What a nanobody needs to hold one face of uS19

The surface covered here is a patch where loops meet helices, with greasy residues set among charged ones, some basic and some acidic. It belongs to uS19, a protein of the small ribosomal subunit, and the binder is a nanobody. All structures and binding outcomes below are computed predictions; none has been measured.

Target, uS19: MARSLKKGPFVDIKLEKRVLDMNEGKKKSVIKTWSRRSMITPDFVGHTFAVHNGNKFIPVYVTENMVGHKLGEFAPTRSFKSHPTK
Starting nanobody: EVQLQASGGGFVQPGGSLRLSCAASGSTDGIRHVGWFRQAPGKEREFVSAIRLRRPVKSYYADSVKGRFTISRDNSKNTVYLQMNSLRAEDTATYYCAPLGFRYSPEQYDYWGQGTQVTVSS

Predicted starting complex, target first:
Amino acid sequence: MARSLKKGPFVDIKLEKRVLDMNEGKKKSVIKTWSRRSMITPDFVGHTFAVHNGNKFIPVYVTENMVGHKLGEFAPTRSFKSHPTK
Amino acid sequence: EVQLQASGGGFVQPGGSLRLSCAASGSTDGIRHVGWFRQAPGKEREFVSAIRLRRPVKSYYADSVKGRFTISRDNSKNTVYLQMNSLRAEDTATYYCAPLGFRYSPEQYDYWGQGTQVTVSS
Repeated sequence: MARSLKKGPFVDIKLEKRVLDMNEGKKKSVIKTWSRRSMITPDFVGHTFAVHNGNKFIPVYVTENMVGHKLGEFAPTRSFKSHPTK
Repeated sequence: EVQLQASGGGFVQPGGSLRLSCAASGSTDGIRHVGWFRQAPGKEREFVSAIRLRRPVKSYYADSVKGRFTISRDNSKNTVYLQMNSLRAEDTATYYCAPLGFRYSPEQYDYWGQGTQVTVSS
């Protein structure tokens, strides 16, 4: 039994709480996060996250097809549109 | 205190079918979704499917299993099923079920358990 397999899916607890609180409220806003490793849960669907890529925050609108992926997969560490900043 | 136990794995030929079960011991009141995950040797664990436990019931699938796998929940409810059809060799993995989105204590349930082995080979 591998030790890394004993933990469940990783989701940053503070991030999940912000999503759940926002689902209960009337106002939706962009959720800034550094948590590239968090798995996208079904509760995340319909939210926009500003995910840090090491340089800047990348807006990521979460759809159903993204559930189970990590947020960082949609905020690459290099320019997605091949426009490097220098 | 909820524990999720995956079962129903086995050996099957390509094109075959299996149905996995995820049985909950204890209350599921703190669980928002149940998800299926799998891990093949030498690979990272990947998402397979999830189902919302509260109404409206909704199902989610990874692209690699859409159209072949169906997640469902028994109406008498402490069991979630994964019906796997048209199985392929690449579906060979240990399958785990886990809660997604806790209402009360997210850290309280952060273990995968043992899983159930699915082997697809001719």

On the target, the loop from L5 to D12 supplies the basic K6 and K7 along with P9 and F10. Nearby lie M39, T41 and P42, and the acidic residues E16, D43 and E64. In the starting nanobody, R32 in CDR1 forms a salt bridge with D43, K58 in CDR2 forms one with E64, and framework residues F37, F47 and W112 cover much of the rest. CDR3 reaches toward P9 and I13. Each variant is compared with the template, the best design so far, and its replacements are carried forward only if it is predicted to bind better.

What happens if a CDR3 proline becomes a larger greasy residue, P106L? P106 only grazes the target's I13. Predicted affinity is essentially unchanged, so the starting design stays the template. L106 now brushes P9 and V11, and the pose shifts. Y111 gains contact with K7, G8 and P9 while Y60 loses V67, so gains and losses may roughly cancel.

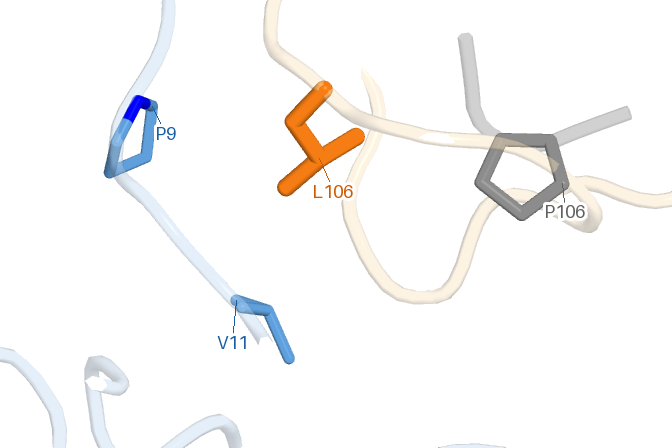
P106L near the target's P9 and V11, with the old side chain in gray, the new one in orange, the target's residues in blue, and the old binder laid onto the new pose. In every panel, a dashed line is a polar contact in that particular model; some don't hold up in repeat predictions, and the text doesn't count them.

What if the same proline is cut down to glycine, P106G? This variant is predicted to bind better, and it becomes the template. G106 still only grazes I13, so the gain probably lies elsewhere: after a shift in pose, F102 rests against I13 and E16, and its backbone hydrogen-bonds to E16. R32 and K58 each give up some contact with their acidic partners. The smaller residue may let the loop settle differently.

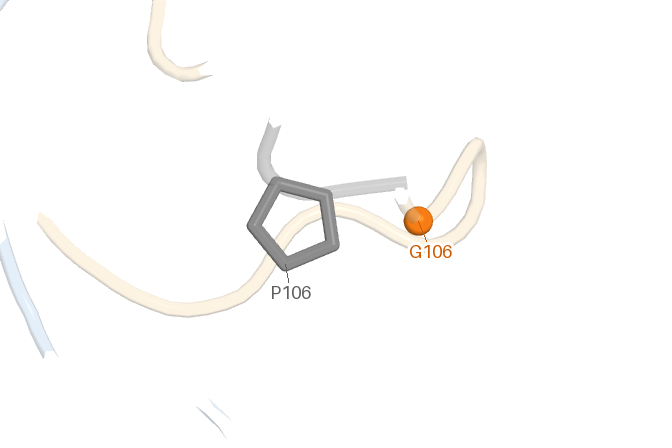
P106G, with the old binder laid onto the new pose and no target residue close enough to be drawn.

Can CDR1 swap charge for an aromatic ring while CDR3 takes a small polar residue, R32Y with D110S? R32 lies against L20 and pairs with D43; D110 shares a backbone-to-backbone hydrogen bond with G8. Predicted binding is far weaker. Y32 keeps L20 but has no charge to offer D43, which is a likely part of the loss. S110 keeps the G8 bond, while F102 loses I13, E16 and K17.

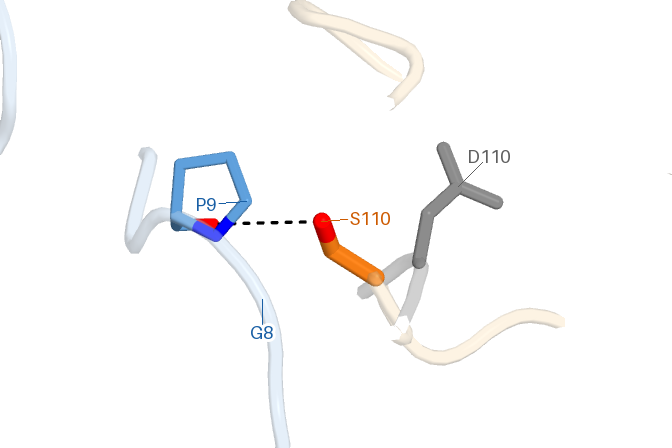
D110S beside the target's G8 and P9.

How does the interface respond to H33N in CDR1 together with D110G in CDR3? H33 sits against P42, and D110 holds G8 through its backbone. By the score this variant is superior, and both replacements enter the template. N33 keeps P42 and adds a hydrogen bond to D43, a sensible match for a polar side chain. G110 bonds through its backbone to both G8 and P9, and Q108 gains hydrogen bonds with V11 and I13. F102 gives up I13 and K17, and the two replacements can't be credited separately.

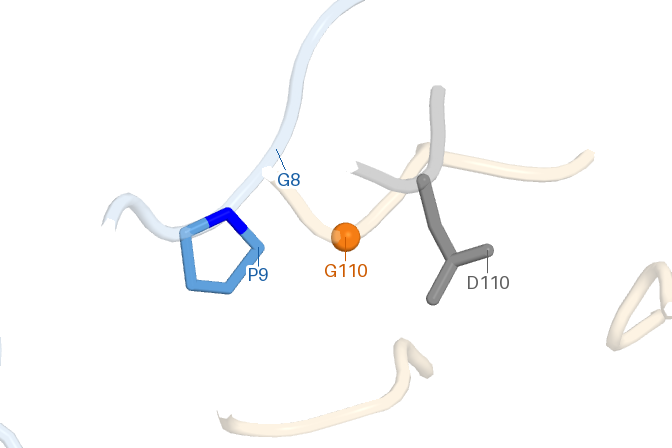
D110G beside the target's G8 and P9.

Would greasier CDR1 and CDR2 loops and a stiffer CDR3 help, as in N33F, R52L and G110P? N33 touches P42 and hydrogen-bonds to D43, R52 touches P42 and pairs with D43, and G110 bonds to G8 and P9. Predicted affinity is lower. F33 covers P42 and D43 but makes no hydrogen bond, L52 loses the target, and P110 keeps only G8. Uncharged L52 can't replace the salt bridge to D43, which probably contributes.

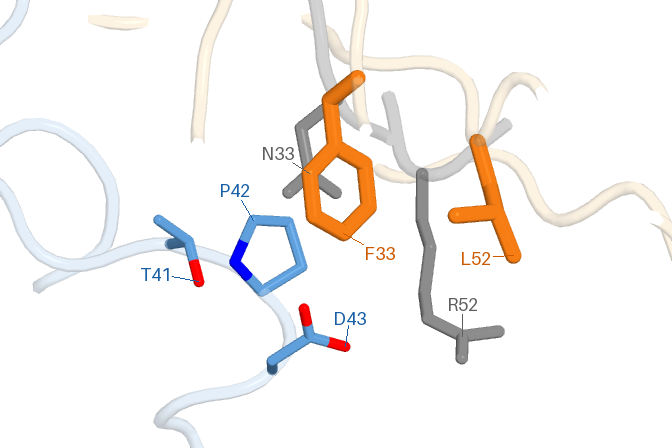
N33F and R52L near the target's T41, P42 and D43.

Does CDR3 tolerate F102Y with Q108M? The backbone of F102 hydrogen-bonds to E16. Q108 rests against F10 and I13, shares a backbone bond with V11, and its side chain bonds to the backbone of I13. The variant is predicted to bind about as well as the template, which stays. Y102 merely grazes E16, and M108 keeps only I13. The contacts don't explain why losing so many hydrogen bonds costs so little.

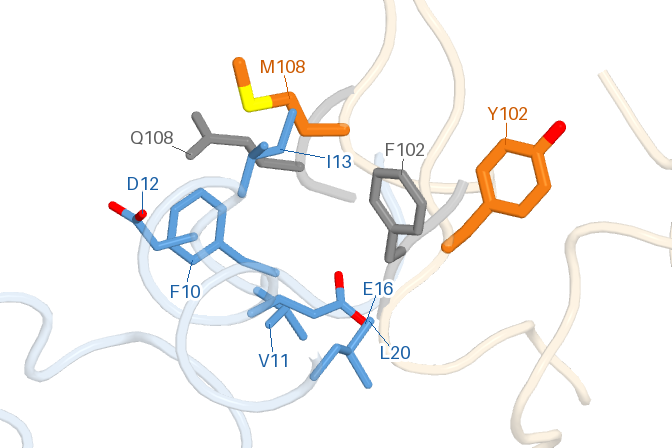
Q108M and F102Y near the target's F10, V11, D12, I13, E16 and L20.

Can another positive charge exploit the acidic residues, with N33R and L100M? N33 touches P42 and bonds to D43; L100, in CDR3, lies against P9. Predicted binding weakens. R33 pairs with both E16 and D43, but R32 drops D43 for E16, and R52 leaves P42. M100 trades P9 for M39 and T41. Perhaps the neighboring arginines now compete for the same acidic partners.

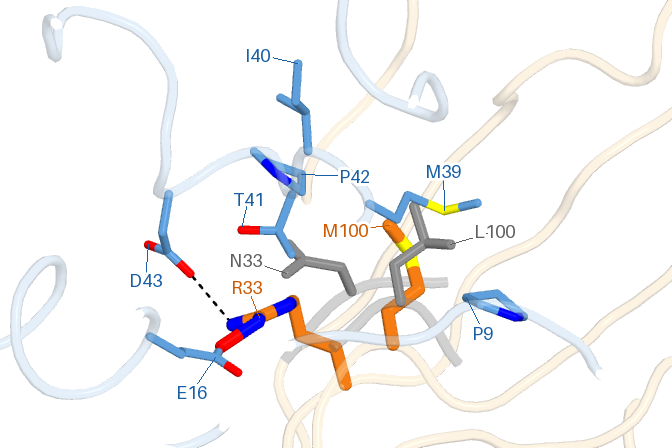
L100M and N33R near the target's P9, E16, M39, I40, T41, P42 and D43.

What do three CDR3 replacements do together: G101Y, G106R and Y109N? G101 grazes V11, E16 and T41, G106 grazes I13, and Y109 covers K7 and F10. The variant is inferior by the score. Y101 only brushes E16, R106 finds no lasting contact, and N109 still touches K7 and F10. Q108 loses its bonds to V11 and I13. A large residue may fit poorly where G101 sat, but this variant can't isolate that effect.

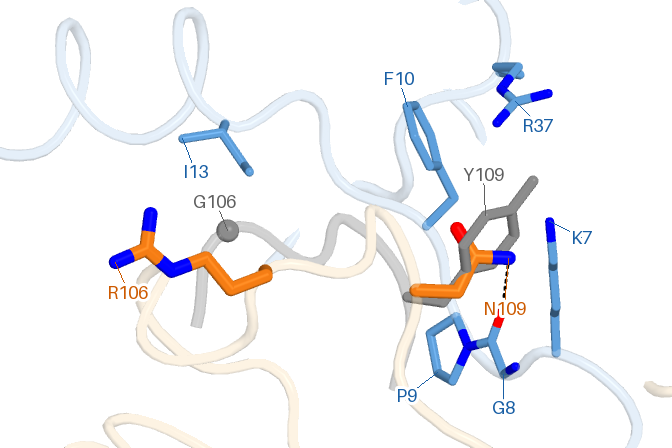
Y109N and G106R near the target's K7, G8, P9, F10, I13 and R37.

What about R52F, L100G and G101L, which trade charge for an aromatic ring and rearrange bulk in CDR3? R52 touches P42 and pairs with D43, L100 rests on P9, and G101 grazes V11, E16 and T41. Predicted affinity drops sharply. The model can't place this binder reliably, so its new contacts can't be read. Losing the charge that answers D43 is one plausible cause among several.

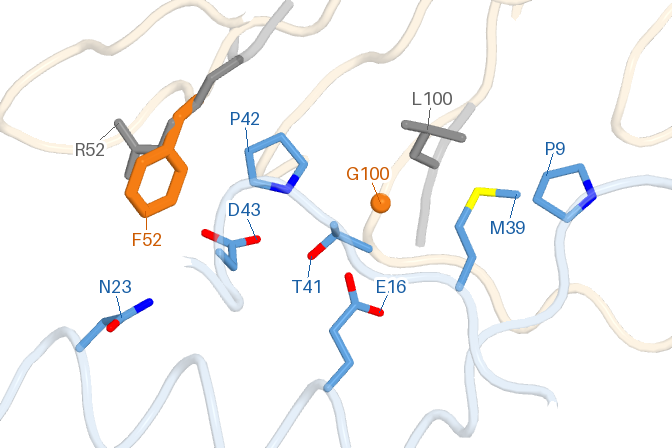
R52F and L100G near the target's P9, E16, N23, M39, T41, P42 and D43.

Can CDR3 do with less aromatic surface, through F102V, Y109V and Y111F? F102 bonds to E16 through its backbone, Y109 covers K7 and F10, and Y111 rests on L5 and K7. There is no clear change in predicted binding, and the template stands. V102 keeps the backbone bond and touches I13 and E16, while F111 covers L5, K6 and K7. V109 loses the target, as does much of Q108. The greasy contacts gained may offset those lost.

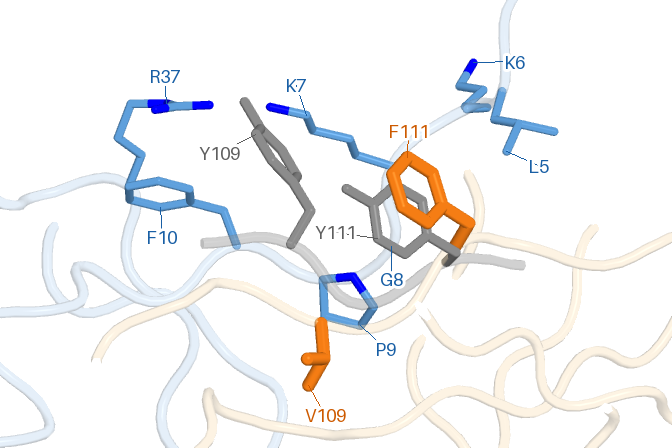
Y111F and Y109V near the target's L5, K6, K7, G8, P9, F10 and R37.

Does a broad ring at position 100 help when combined with R32Y and G101S? In the template, R32 touches L20 and pairs with D43, L100 touches P9, and G101 grazes V11, E16 and T41. This variant is predicted to bind much worse. F100 spreads over P9, M39, T41 and P42, and S101 hydrogen-bonds to E16, yet neither rescues it. Y32 again keeps L20 without the charge pair to D43, the likeliest weakness.

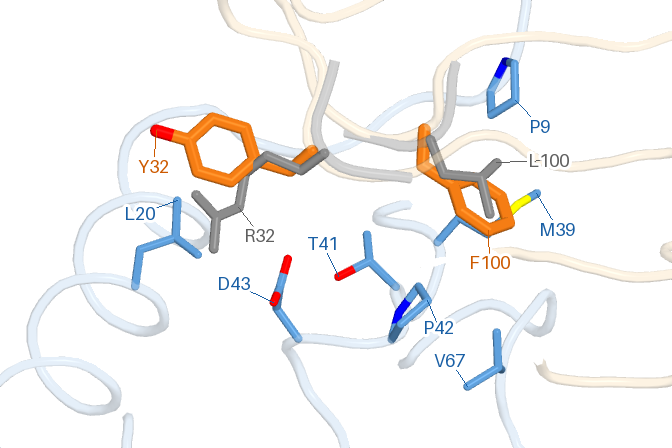
L100F and R32Y near the target's P9, L20, M39, T41, P42, D43 and V67.

What if CDR3 takes two branched greasy residues and an acid, L100I, F102I and Q108D? L100 touches P9, the backbone of F102 bonds to E16, and Q108 contacts F10 and I13 and bonds to V11 and I13. Predicted affinity increases, and all three replacements join the template. I100 rests on M39 and T41, and I102 keeps its backbone bond while touching E16. D108 keeps both hydrogen bonds and touches F10 and D12, despite the like charge of D12. Compact greasy side chains may suit positions 100 and 102, though the three effects can't be separated.

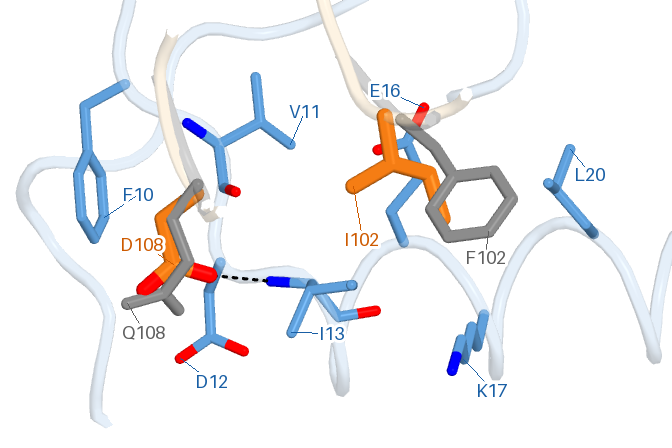
Q108D and F102I near the target's F10, V11, D12, I13, E16, K17 and L20.

Could a lysine reach the acidic E16, in a variant with G101Y, I102K and G110I? G101 grazes V11 and E16, I102 touches E16 and bonds to it through its backbone, and G110 bonds to G8. Predicted binding is far weaker. K102 has no lasting contact despite its favorable charge, Y101 barely reaches E16, and I110 keeps the G8 bond. Bulk at 101 and the loss of a greasy residue at 102 are both plausible causes.

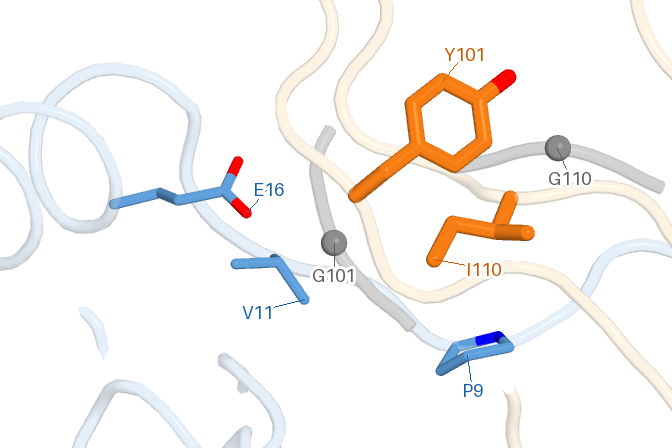
G110I and G101Y near the target's P9, V11 and E16.

What does position 101 do on its own, with G101F as the only replacement? G101 grazes V11 and E16. The single replacement sends predicted affinity down sharply. F101 reaches P9, V11 and E16, but only lightly, and Y111 lets go of L5. Because nothing else changes, the penalty belongs to this position; the ring is probably too large for the space glycine occupies.

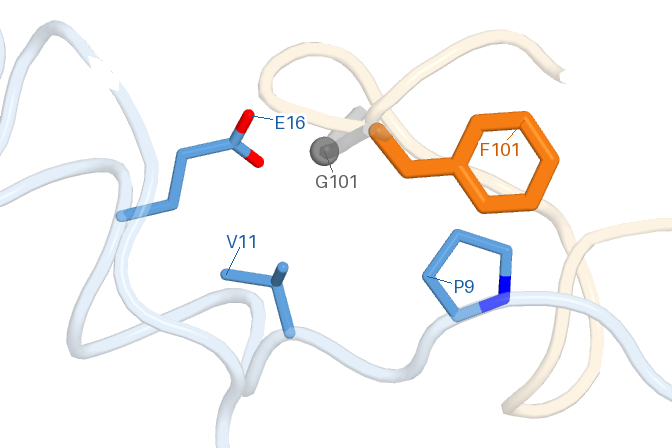
G101F near the target's P9, V11 and E16.

Do larger side chains that still reach the target help, as in N33W, G101H and D108I? N33 touches P42 and bonds to D43, G101 grazes V11 and E16, and D108 touches F10 and D12 and bonds to V11 and I13. The variant is far inferior by the score. W33 keeps its bond to D43 and H101 gains one to E16, but I108 swaps its hydrogen bonds for greasy contact with V11 and I13. R52 and K58 also lose their salt bridges, a likely share of the cost.

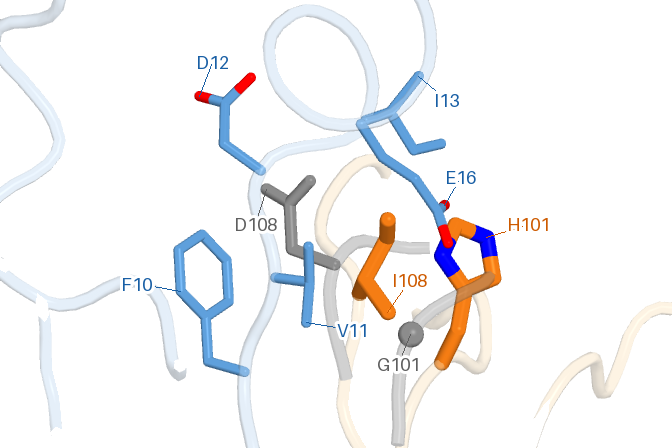
D108I and G101H near the target's F10, V11, D12, I13 and E16.

Are charge-preserving swaps safe, with R52K and D108E, plus a new acid in G106E? R52 pairs with D43, G106 grazes I13, and D108 holds F10, D12, V11 and I13. The variant is predicted to bind worse. K52 touches P42 but loses the salt bridge, and neither E106 nor E108 keeps a lasting contact. Matching charge evidently doesn't guarantee matching contacts, and the longer E108 may not fit where D108 did.

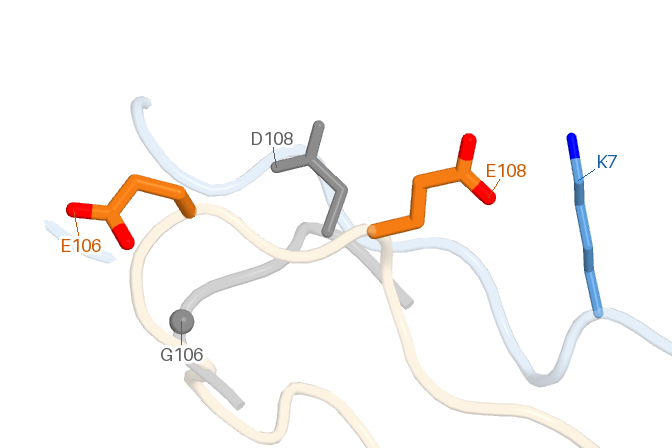
D108E and G106E near the target's K7, with the old binder laid onto the new pose.

What if the CDR1 charge is reversed, in R32D with I102P and Y109N? R32 touches L20 and pairs with D43, I102 holds E16, and Y109 touches F10 and K7 and hydrogen-bonds to K7. Predicted affinity is far lower. The pose shifts, D32 and N109 lose the target, and P102 touches E16 without the backbone bond. A negative residue in place of R32 would be expected to repel D43.

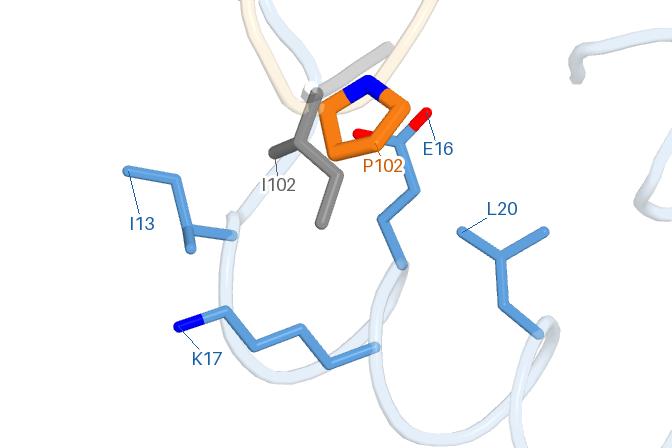
I102P near the target's I13, E16, K17 and L20.

Can a new salt bridge at K7 make up for a lost one, with R32A, A50P and Y109E? R32 touches L20 and pairs with D43, A50 in CDR2 grazes P42 and V67, and Y109 holds K7 and F10. This variant, too, is predicted to bind much worse. E109 does pair with K7 and R37, and P50 rests on P42. But A32 only grazes E16 and D43, and K58 loses its salt bridge to E64. The new charge pairs apparently don't compensate.

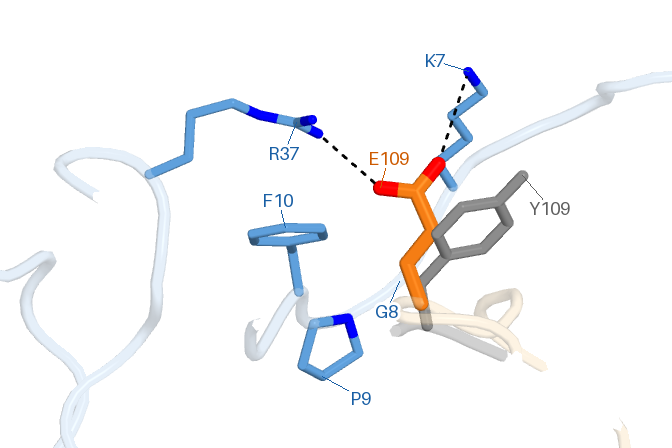
Y109E near the target's K7, G8, P9, F10 and R37.

The best design is therefore the template that gained L100I, F102I and Q108D, on top of P106G, H33N and D110G. It is predicted to bind far better than the starting nanobody.

Final nanobody: EVQLQASGGGFVQPGGSLRLSCAASGSTDGIRNVGWFRQAPGKEREFVSAIRLRRPVKSYYADSVKGRFTISRDNSKNTVYLQMNSLRAEDTATYYCAPIGIRYSGEDYGYWGQGTQVTVSS

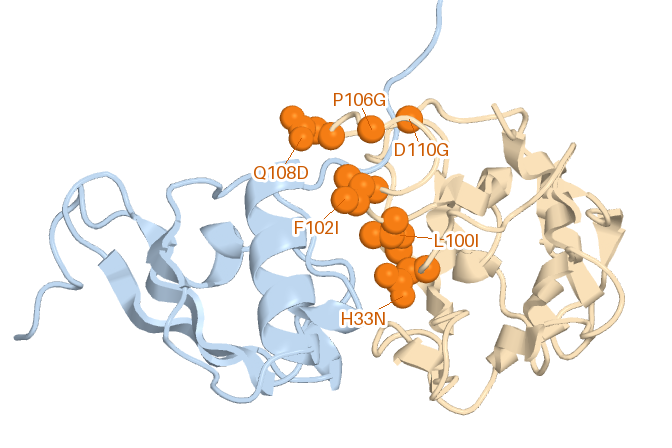
The whole final complex, with the target in pale blue, the binder in pale orange, and the side chains that differ from the start as orange spheres.

What does this target want from a binder? The predictions favor positive charge facing its acidic residues: R32 and R52 toward D43, and K58 toward E64. Every variant that replaces R32 or R52 scores worse, though always alongside other changes. N33 suits P42 and D43, while F, R and W there all appear in weaker variants.

In CDR3, the clearest lesson is to keep G101, since F alone is heavily penalized and every other residue tried there sits in a losing combination. Glycine at 106 is the other isolated result, favored over proline. Glycine also looks best at 110, where its backbone holds G8. Isoleucine at 100 and 102 and aspartate at 108 arrive together in a favored design, so their separate shares are unknown; at 102, lysine and proline accompany large losses. An aromatic Y109 covers K7 and F10, and although valine is tolerated in one combination, asparagine and glutamate appear only in weaker ones.

What the predictions advise against is bulk at 101, lost or reversed charge at 32, and trust in contact alone: several variants gain hydrogen bonds or salt bridges and are still predicted to bind worse.